Nanobody design against a bacterial LAGLIDADG homing endonuclease domain-containing protein

The nanobody covered a surface of loops and helices, rich in aromatic and aliphatic side chains with a few charges among them, on a bacterial LAGLIDADG homing endonuclease domain-containing protein. All structures and binding outcomes described here were predicted by computer, and none was measured in an assay.

Target sequence: MTLGSFVRKRKYLFWSTKNYDGLSKEAVVEGILNYGDMNDVRELISLLGIQVVAKIFHEQTNRPRINYRPEVKNYFQLYFQKYA

Starting nanobody: QVQLQESGGGLVQAGGSLRLSCTTSGFTDFIPLMSWFRQAPGEEREFVGEIRKMGSFTRYADSVKGRFTISRDNAKNTFYLQMNSLKTEDTAVYYCARGGIVYVGGSWEKEYDPWGQGTQVTVSS

In silico complex, binder last:
């Protein structure tokens, strides 16, 4: 499964219709961790590997401006601390 | 064809409670984000709160925080807005709307489609 096909299977969430194959890993991780369900998260981890997803998440949350709500950030900080 | 239908609106005295329902139909996939909005006459539509599928995370406008609670019942394909300690300024037409995300200019933005038809809530003093 490619990243583009992963996103295309999730059109109930990803309403961008023109450039699914142009979405970066970073954009997909941000979208799924913020708005996906845990099955979506597990499938993303299966596709990219937990170390890659965790690294992207940590880089995204170590900025002055963070696009994660505090409760989502806290949840995945604990999740990756436990499993990554 | 996805449709949303609100119900449960009506007339209630200040301090009272009311529960709105948003019944979903025609869905083939789950709903990742459901939001409640309200609009008083002559005013712009105002965000009230939302529930996300993951962990049932909720978020509320400051004006309703602590008084309103959003929940879901997947068996009934229904989302609820429980409104307690109602005030006259809560008088409005209440809408539910399914949300999704669109990548624009390097960031995710929420969009809403479909919207329910709305249900009137009137809070008398």
């Amino acid at each position: 499964m490619t990243l583009g096909s992963f996103v295309r299977k999730r059109k109930y969430l990803f309403w961008s219709t023109k450039n699914y194959d142009g979405l970066s890993k970073e954009a997909v991780v941000e979208g799924i961790l913020n708005y996906g369900d845990m099955n979506d998260v597990r499938e993303l981890i299966s596709l990219l590997g937990i170390q890659v997803v965790a690294k992207i998440f940590h880089e995204q949350t170590n900025r002055p401006r963070i696009n994660y709500r505090p409760e989502v950030k806290n949840y995945f900080q604990l999740y990756f601390q436990k499993y990554a | 064809q996805v449709q949303l239908q609100e119900s449960g609106g009506g007339l209630v005295q200040a301090g009272g409670s009311l529960r709105l329902s948003c019944t979903t139909s025609g869905f083939t996939d789950f709903i990742p984000l459901m939001s409640w909005f309200r609009q008083a006459p002559g005013e712009e539509r105002e965000f009230v709160g939302e529930i996300r599928k993951m962990g049932s995370f909720t978020r509320y406008a400051d004006s309703v925080k602590g008084r309103f609670t959003i929940s879901r019942d997947n068996a009934k394909n229904t989302f609820y807005l429980q409104m307690n300690s109602l005030k006259t300024e809560d008088t409005a037409v209440y809408y539910c709307a399914r949300g999704g995300i669109v990548y624009v200019g390097g960031s995710w933005e929420k969009e809403y489609d479909p919207w329910g038809q709305g249900t009137q809530v009137t809070v008398s003093s």

Residues were numbered sequentially along each chain, without an antibody numbering scheme. Each mutant was made from and compared with the parent, meaning the best design up to that point.

The F30V and Y112T mutant underperformed badly in silico. Binder position 30 in CDR1 only grazed target Tyr12 before and after, as did position 112 in CDR3 with target Trp15. Binder Ile101 lost contact with target Gly31, but the contacts hardly explained so large a drop.

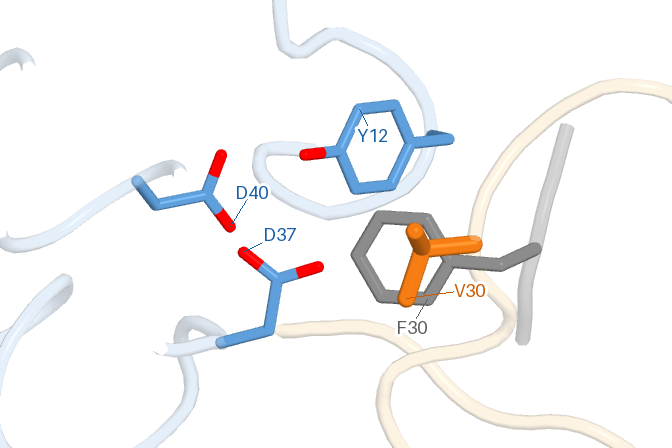
F30V near target Tyr12, Asp37 and Asp40, with the old side chain gray, the new one orange and target residues blue. Each close-up shows one of several predicted models, with close polar atoms joined by dashes; only those that persist from model to model count as bonds in the text.

W108L was expected to hurt. The CDR3 tryptophan had lain against target Phe14, Leu23, Ala27, Glu30 and Gly31 and hydrogen-bonded to the Ala27 backbone. Leucine reached only Glu30, and binder Arg52 also lost its bond to the target Asn34 backbone. This patch probably needed the broad indole ring, which offers both surface area and a hydrogen-bond donor.

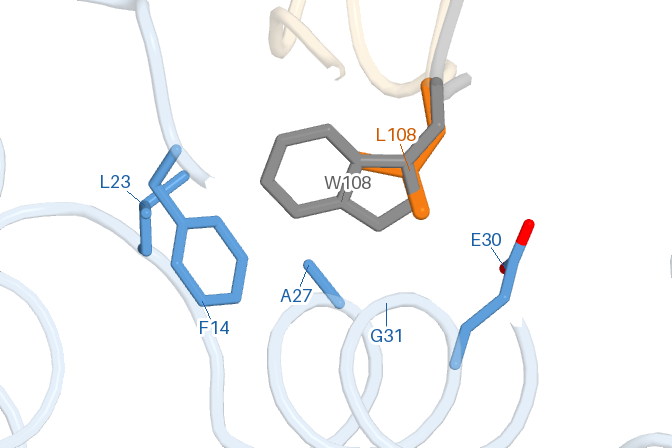
W108L with target Phe14, Leu23, Ala27, Glu30 and Gly31.

F30M with K110E was superior by the score and became the parent. The flexible Met30 settled against target Tyr12, while Glu110 in CDR3 kept the lysine's contact with target Tyr35 and added a hydrogen bond, as suits a carboxylate beside a tyrosine. Binder Val102 also gained target Ser16. Either swap could have supplied the benefit.

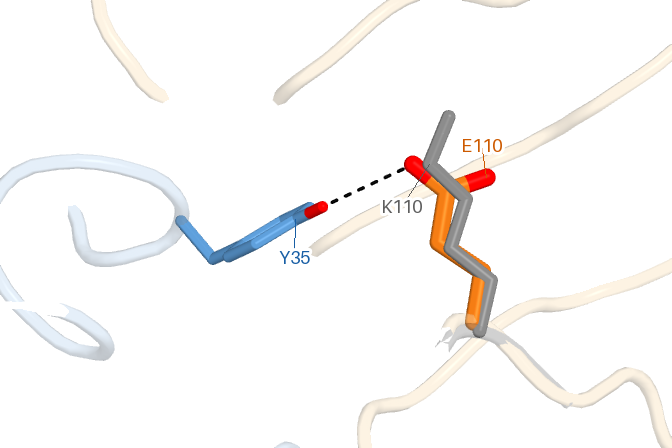
K110E beside target Tyr35.

Combining M54L with the reversal E110K underperformed in silico. In CDR2, Leu54 kept target Asp37, Met38 and Phe76 but lost Gly36, and Lys110 gave up the hydrogen bond to target Tyr35. Either loss might have mattered.

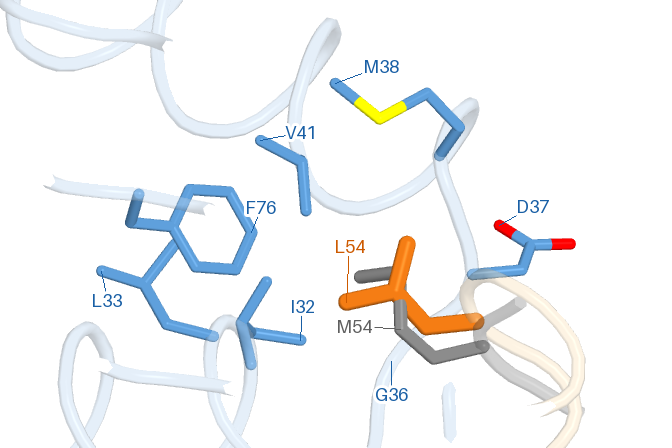
M54L among target Gly36, Asp37, Met38 and Phe76.

R59T scored about level with the parent and was not kept. Threonine removed a CDR2 positive charge from beside target Arg69 and hydrogen-bonded to that residue, while binder Leu33 gained target Tyr35. Relieving the apparent repulsion brought no predicted advantage.

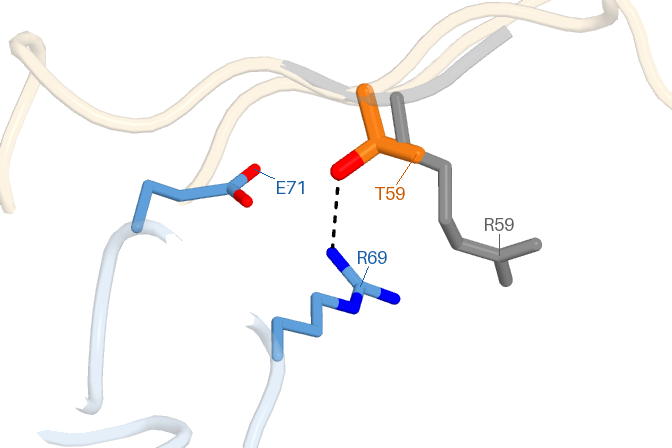
R59T near target Arg69 and Glu71.

G55L outperformed the parent in silico and was carried forward. Glycine had made no lasting contact, whereas leucine reached from CDR2 to target Met38 and Tyr75, and neighbouring binder Met54 gained target Leu33. Covering more hydrophobic surface was the likely benefit.

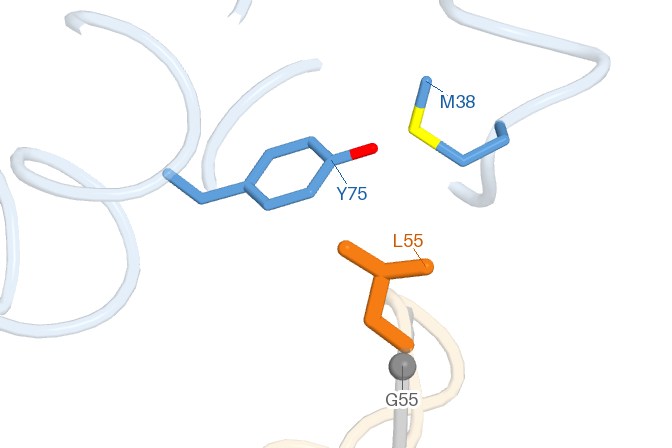
G55L with target Met38 and Tyr75.

The mutant carrying L33Y and D113V was inferior by the score. Binder Tyr33 rested on target Tyr35, which leucine had only brushed, and Val113 touched target Trp15 as aspartate had. These contacts did not account for the decline.

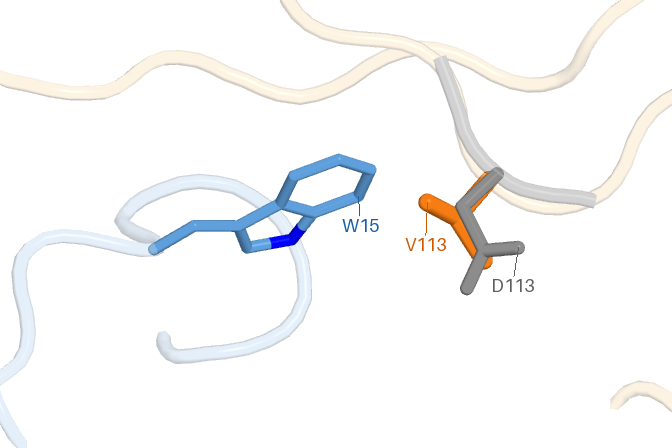
D113V beside target Trp15.

M54L alone made little difference in silico, so methionine stayed. Leucine traded target Leu33, Gly36 and Asp37, including a backbone hydrogen bond with Gly36, for Met38 and Val72, while keeping Phe76. Binder Lys53 gained a salt bridge to target Asp37, and the gains and losses may have cancelled.

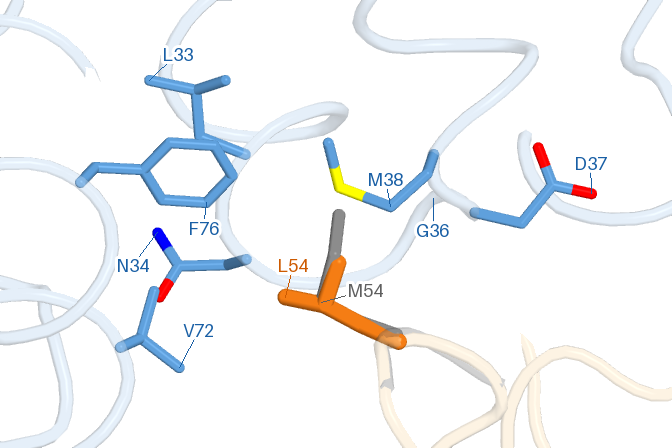
M54L among target Leu33, Gly36, Asp37, Met38, Val72 and Phe76.

Together, P32L and G100S were expected to hurt. Leu32 kept the proline's contacts with target Tyr12 and Leu13, Ser100 pressed on target Trp15, and binder Lys53 gained target Tyr12 and the Asp37 salt bridge. However, binder Ile101 lost its backbone hydrogen bonds to target Leu13 and Trp15 and its contact with Phe14. Proline and glycine both shape loops, so either swap may have displaced this backbone pairing.

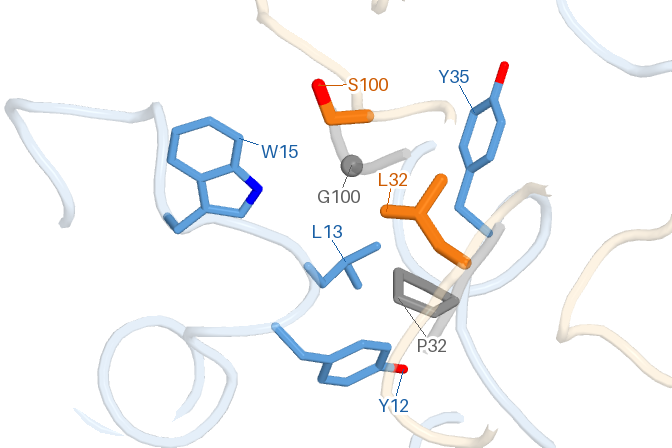
P32L and G100S near target Tyr12, Leu13, Trp15 and Tyr35.

V102L with Y103I was far inferior by the score. Leu102 kept target Trp15 but shifted from Ser16 to Thr17, and Ile103 kept target Leu23 but shifted from Ala27 to Phe14. Binder Trp108 lost Phe14, gaining target Tyr35 and a hydrogen bond to Glu30. In CDR2, Met54 lost its bond to target Gly36 and Leu55 lost target Met38. The pair seemed to disturb the fit well beyond CDR3.

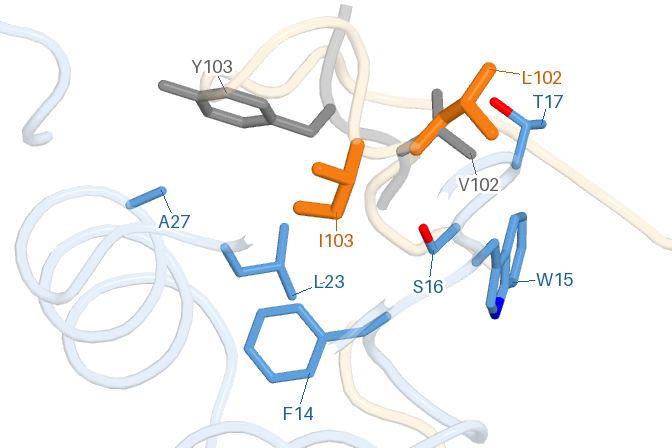
V102L and Y103I with target Phe14, Trp15, Ser16, Thr17, Leu23 and Ala27.

P32I plus R59Q roughly tied with the parent in silico and was set aside. Ile32 added target Gly36 and Asp37 to the proline's contacts, and Gln59 hydrogen-bonded to target Arg69. Perhaps offsetting this, binder Met54 lost target Leu33 and the Gly36 bond, and binder Leu55 lost target Met38.

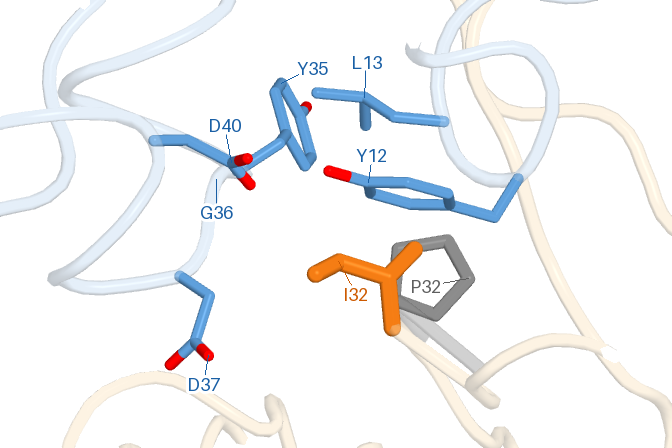
P32I near target Tyr12, Leu13, Gly36 and Asp37.

L55G and E111A together were expected to hurt greatly. Gly55 gave up target Met38 and Tyr75, and binder Met54 again lost target Leu33 and the Gly36 bond. Ala111 still touched target Trp15, but binder Arg98 no longer did. A new salt bridge from binder Glu50 to target Arg69 did not compensate. Removing the leucine plausibly contributed, though its share could not be separated from that of E111A.

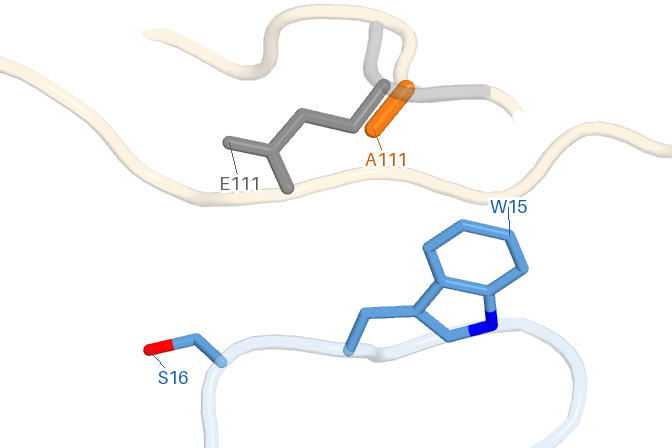
E111A beside target Trp15 and Ser16.

With L55R the score was essentially unchanged, and leucine was retained. Arginine lay against the same target Met38 and Tyr75, suggesting that its long aliphatic stem could stand in for leucine.

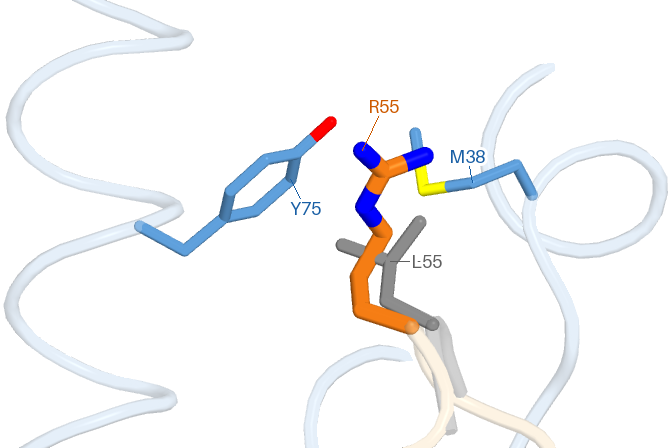
L55R with target Met38 and Tyr75.

R98W was expected neither to help nor to hurt, and was not adopted. Either CDR3 side chain leaned on target Trp15. Binder Asp113 lost that contact, while binder Lys53 gained target Tyr12 and the Asp37 salt bridge. Another aromatic ring here apparently offered no net gain.

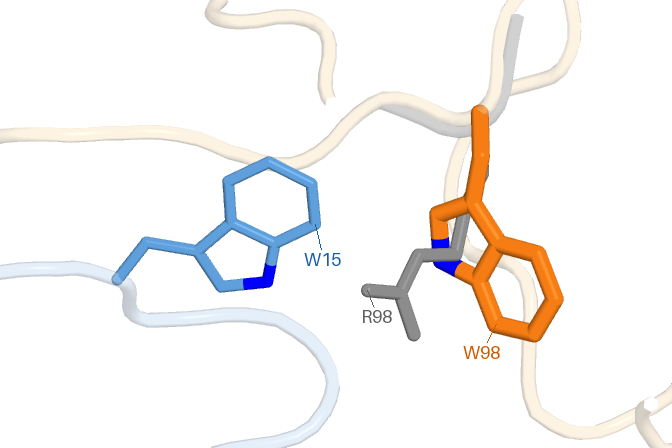
R98W beside target Trp15.

The M34L and E109Q mutant outperformed the parent in silico and replaced it. Neither binder position had a persistent target contact before or after. Binder Lys53 gained target Tyr12 and the Asp37 salt bridge, but it had done so with R98W without benefit. The contacts thus left the improvement unexplained, although an indirect effect on loop shape was possible.

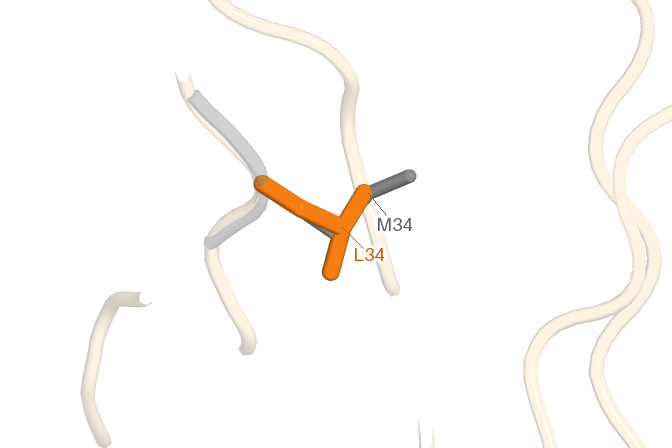
M34L, with no target residue close enough to be drawn.

Y103F paired with Y112T underperformed in silico. Phe103 kept target Leu23 and Ala27, and binder position 112 still only skimmed target Trp15. Binder Met54 gained target Met38, but binder Arg52 lost a hydrogen bond to target Tyr35 and Ile101 lost target Gly31. The earlier Y112T mutant had also lost Gly31, which cast suspicion on that swap without isolating it.

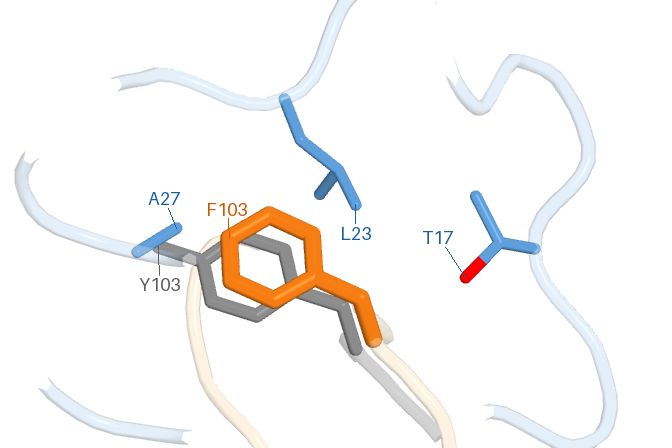
Y103F near target Thr17, Leu23 and Ala27.

R59Y was on a par with the parent by the score, and arginine stayed. Tyrosine lay against target Arg69 without the like charge, again suggesting a tolerant position.

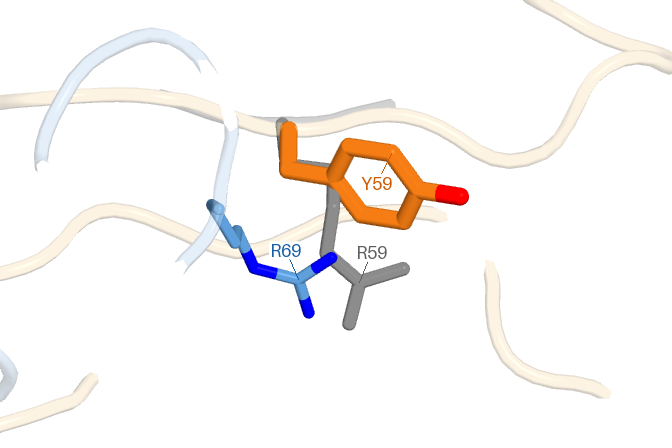
R59Y beside target Arg69.

M30S with M54L was inferior by the score. The short Ser30 scarcely reached target Tyr12, which binder Lys53 also lost, although binder Asp29 picked it up. Leu54 shifted its contacts as it had alone, binder Leu55 lost target Met38, and binder Arg52 lost its bond to target Tyr35. Since M54L alone had been neutral in an earlier parent, M30S or the combination was the likelier cause.

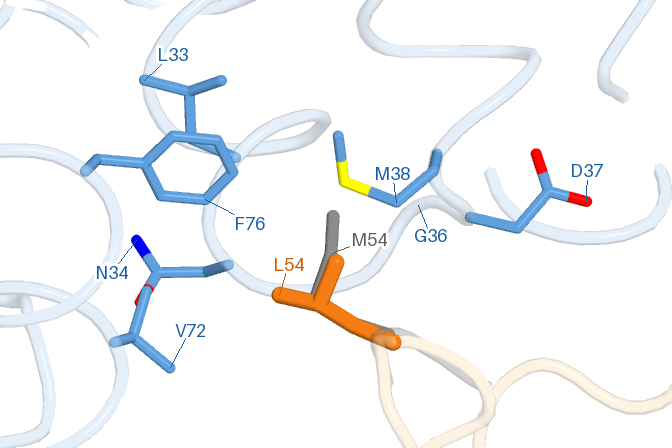
M54L with target Leu33, Gly36, Asp37, Met38, Val72 and Phe76.

The best design carried F30M, M34L, G55L, E109Q and K110E. It far outperformed the starting nanobody in silico, and its interface was predicted with confidence.

Final nanobody: QVQLQESGGGLVQAGGSLRLSCTTSGFTDMIPLLSWFRQAPGEEREFVGEIRKMLSFTRYADSVKGRFTISRDNAKNTFYLQMNSLKTEDTAVYYCARGGIVYVGGSWQEEYDPWGQGTQVTVSS

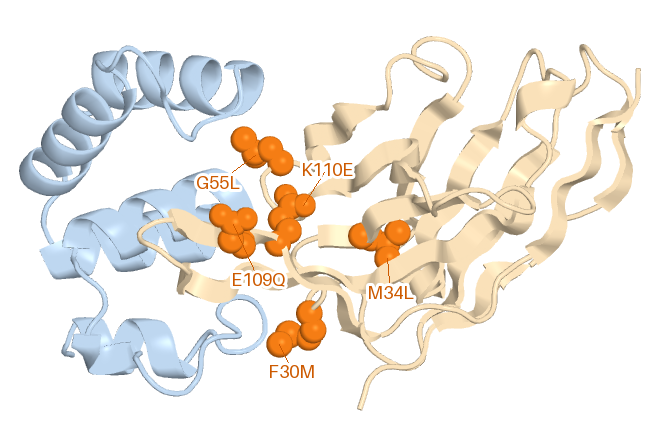
The whole final complex, with the target pale blue, the binder pale orange and side chains that differ from the start as orange spheres.

Overall, the predictions favored a CDR3 with Ile101 paired to the backbone of target Leu13 and Trp15, and a broad tryptophan at 108 spanning target Phe14 and the helix around Ala27. In CDR2 they favored a sizeable side chain at 55, leucine or arginine, over target Met38 and Tyr75, next to methionine or leucine at 54. Binder Met30 on target Tyr12 and Glu110 bonded to target Tyr35 were favored as a pair, as were the noncontacting binder Leu34 and Gln109. Binder position 59 accepted every residue tried. The predictions argued against shrinking Trp108 and, on the evidence of paired swaps only, against small side chains at binder position 30 or changes to Gly100, Val102, Tyr103 and the stretch from Glu111 to Asp113.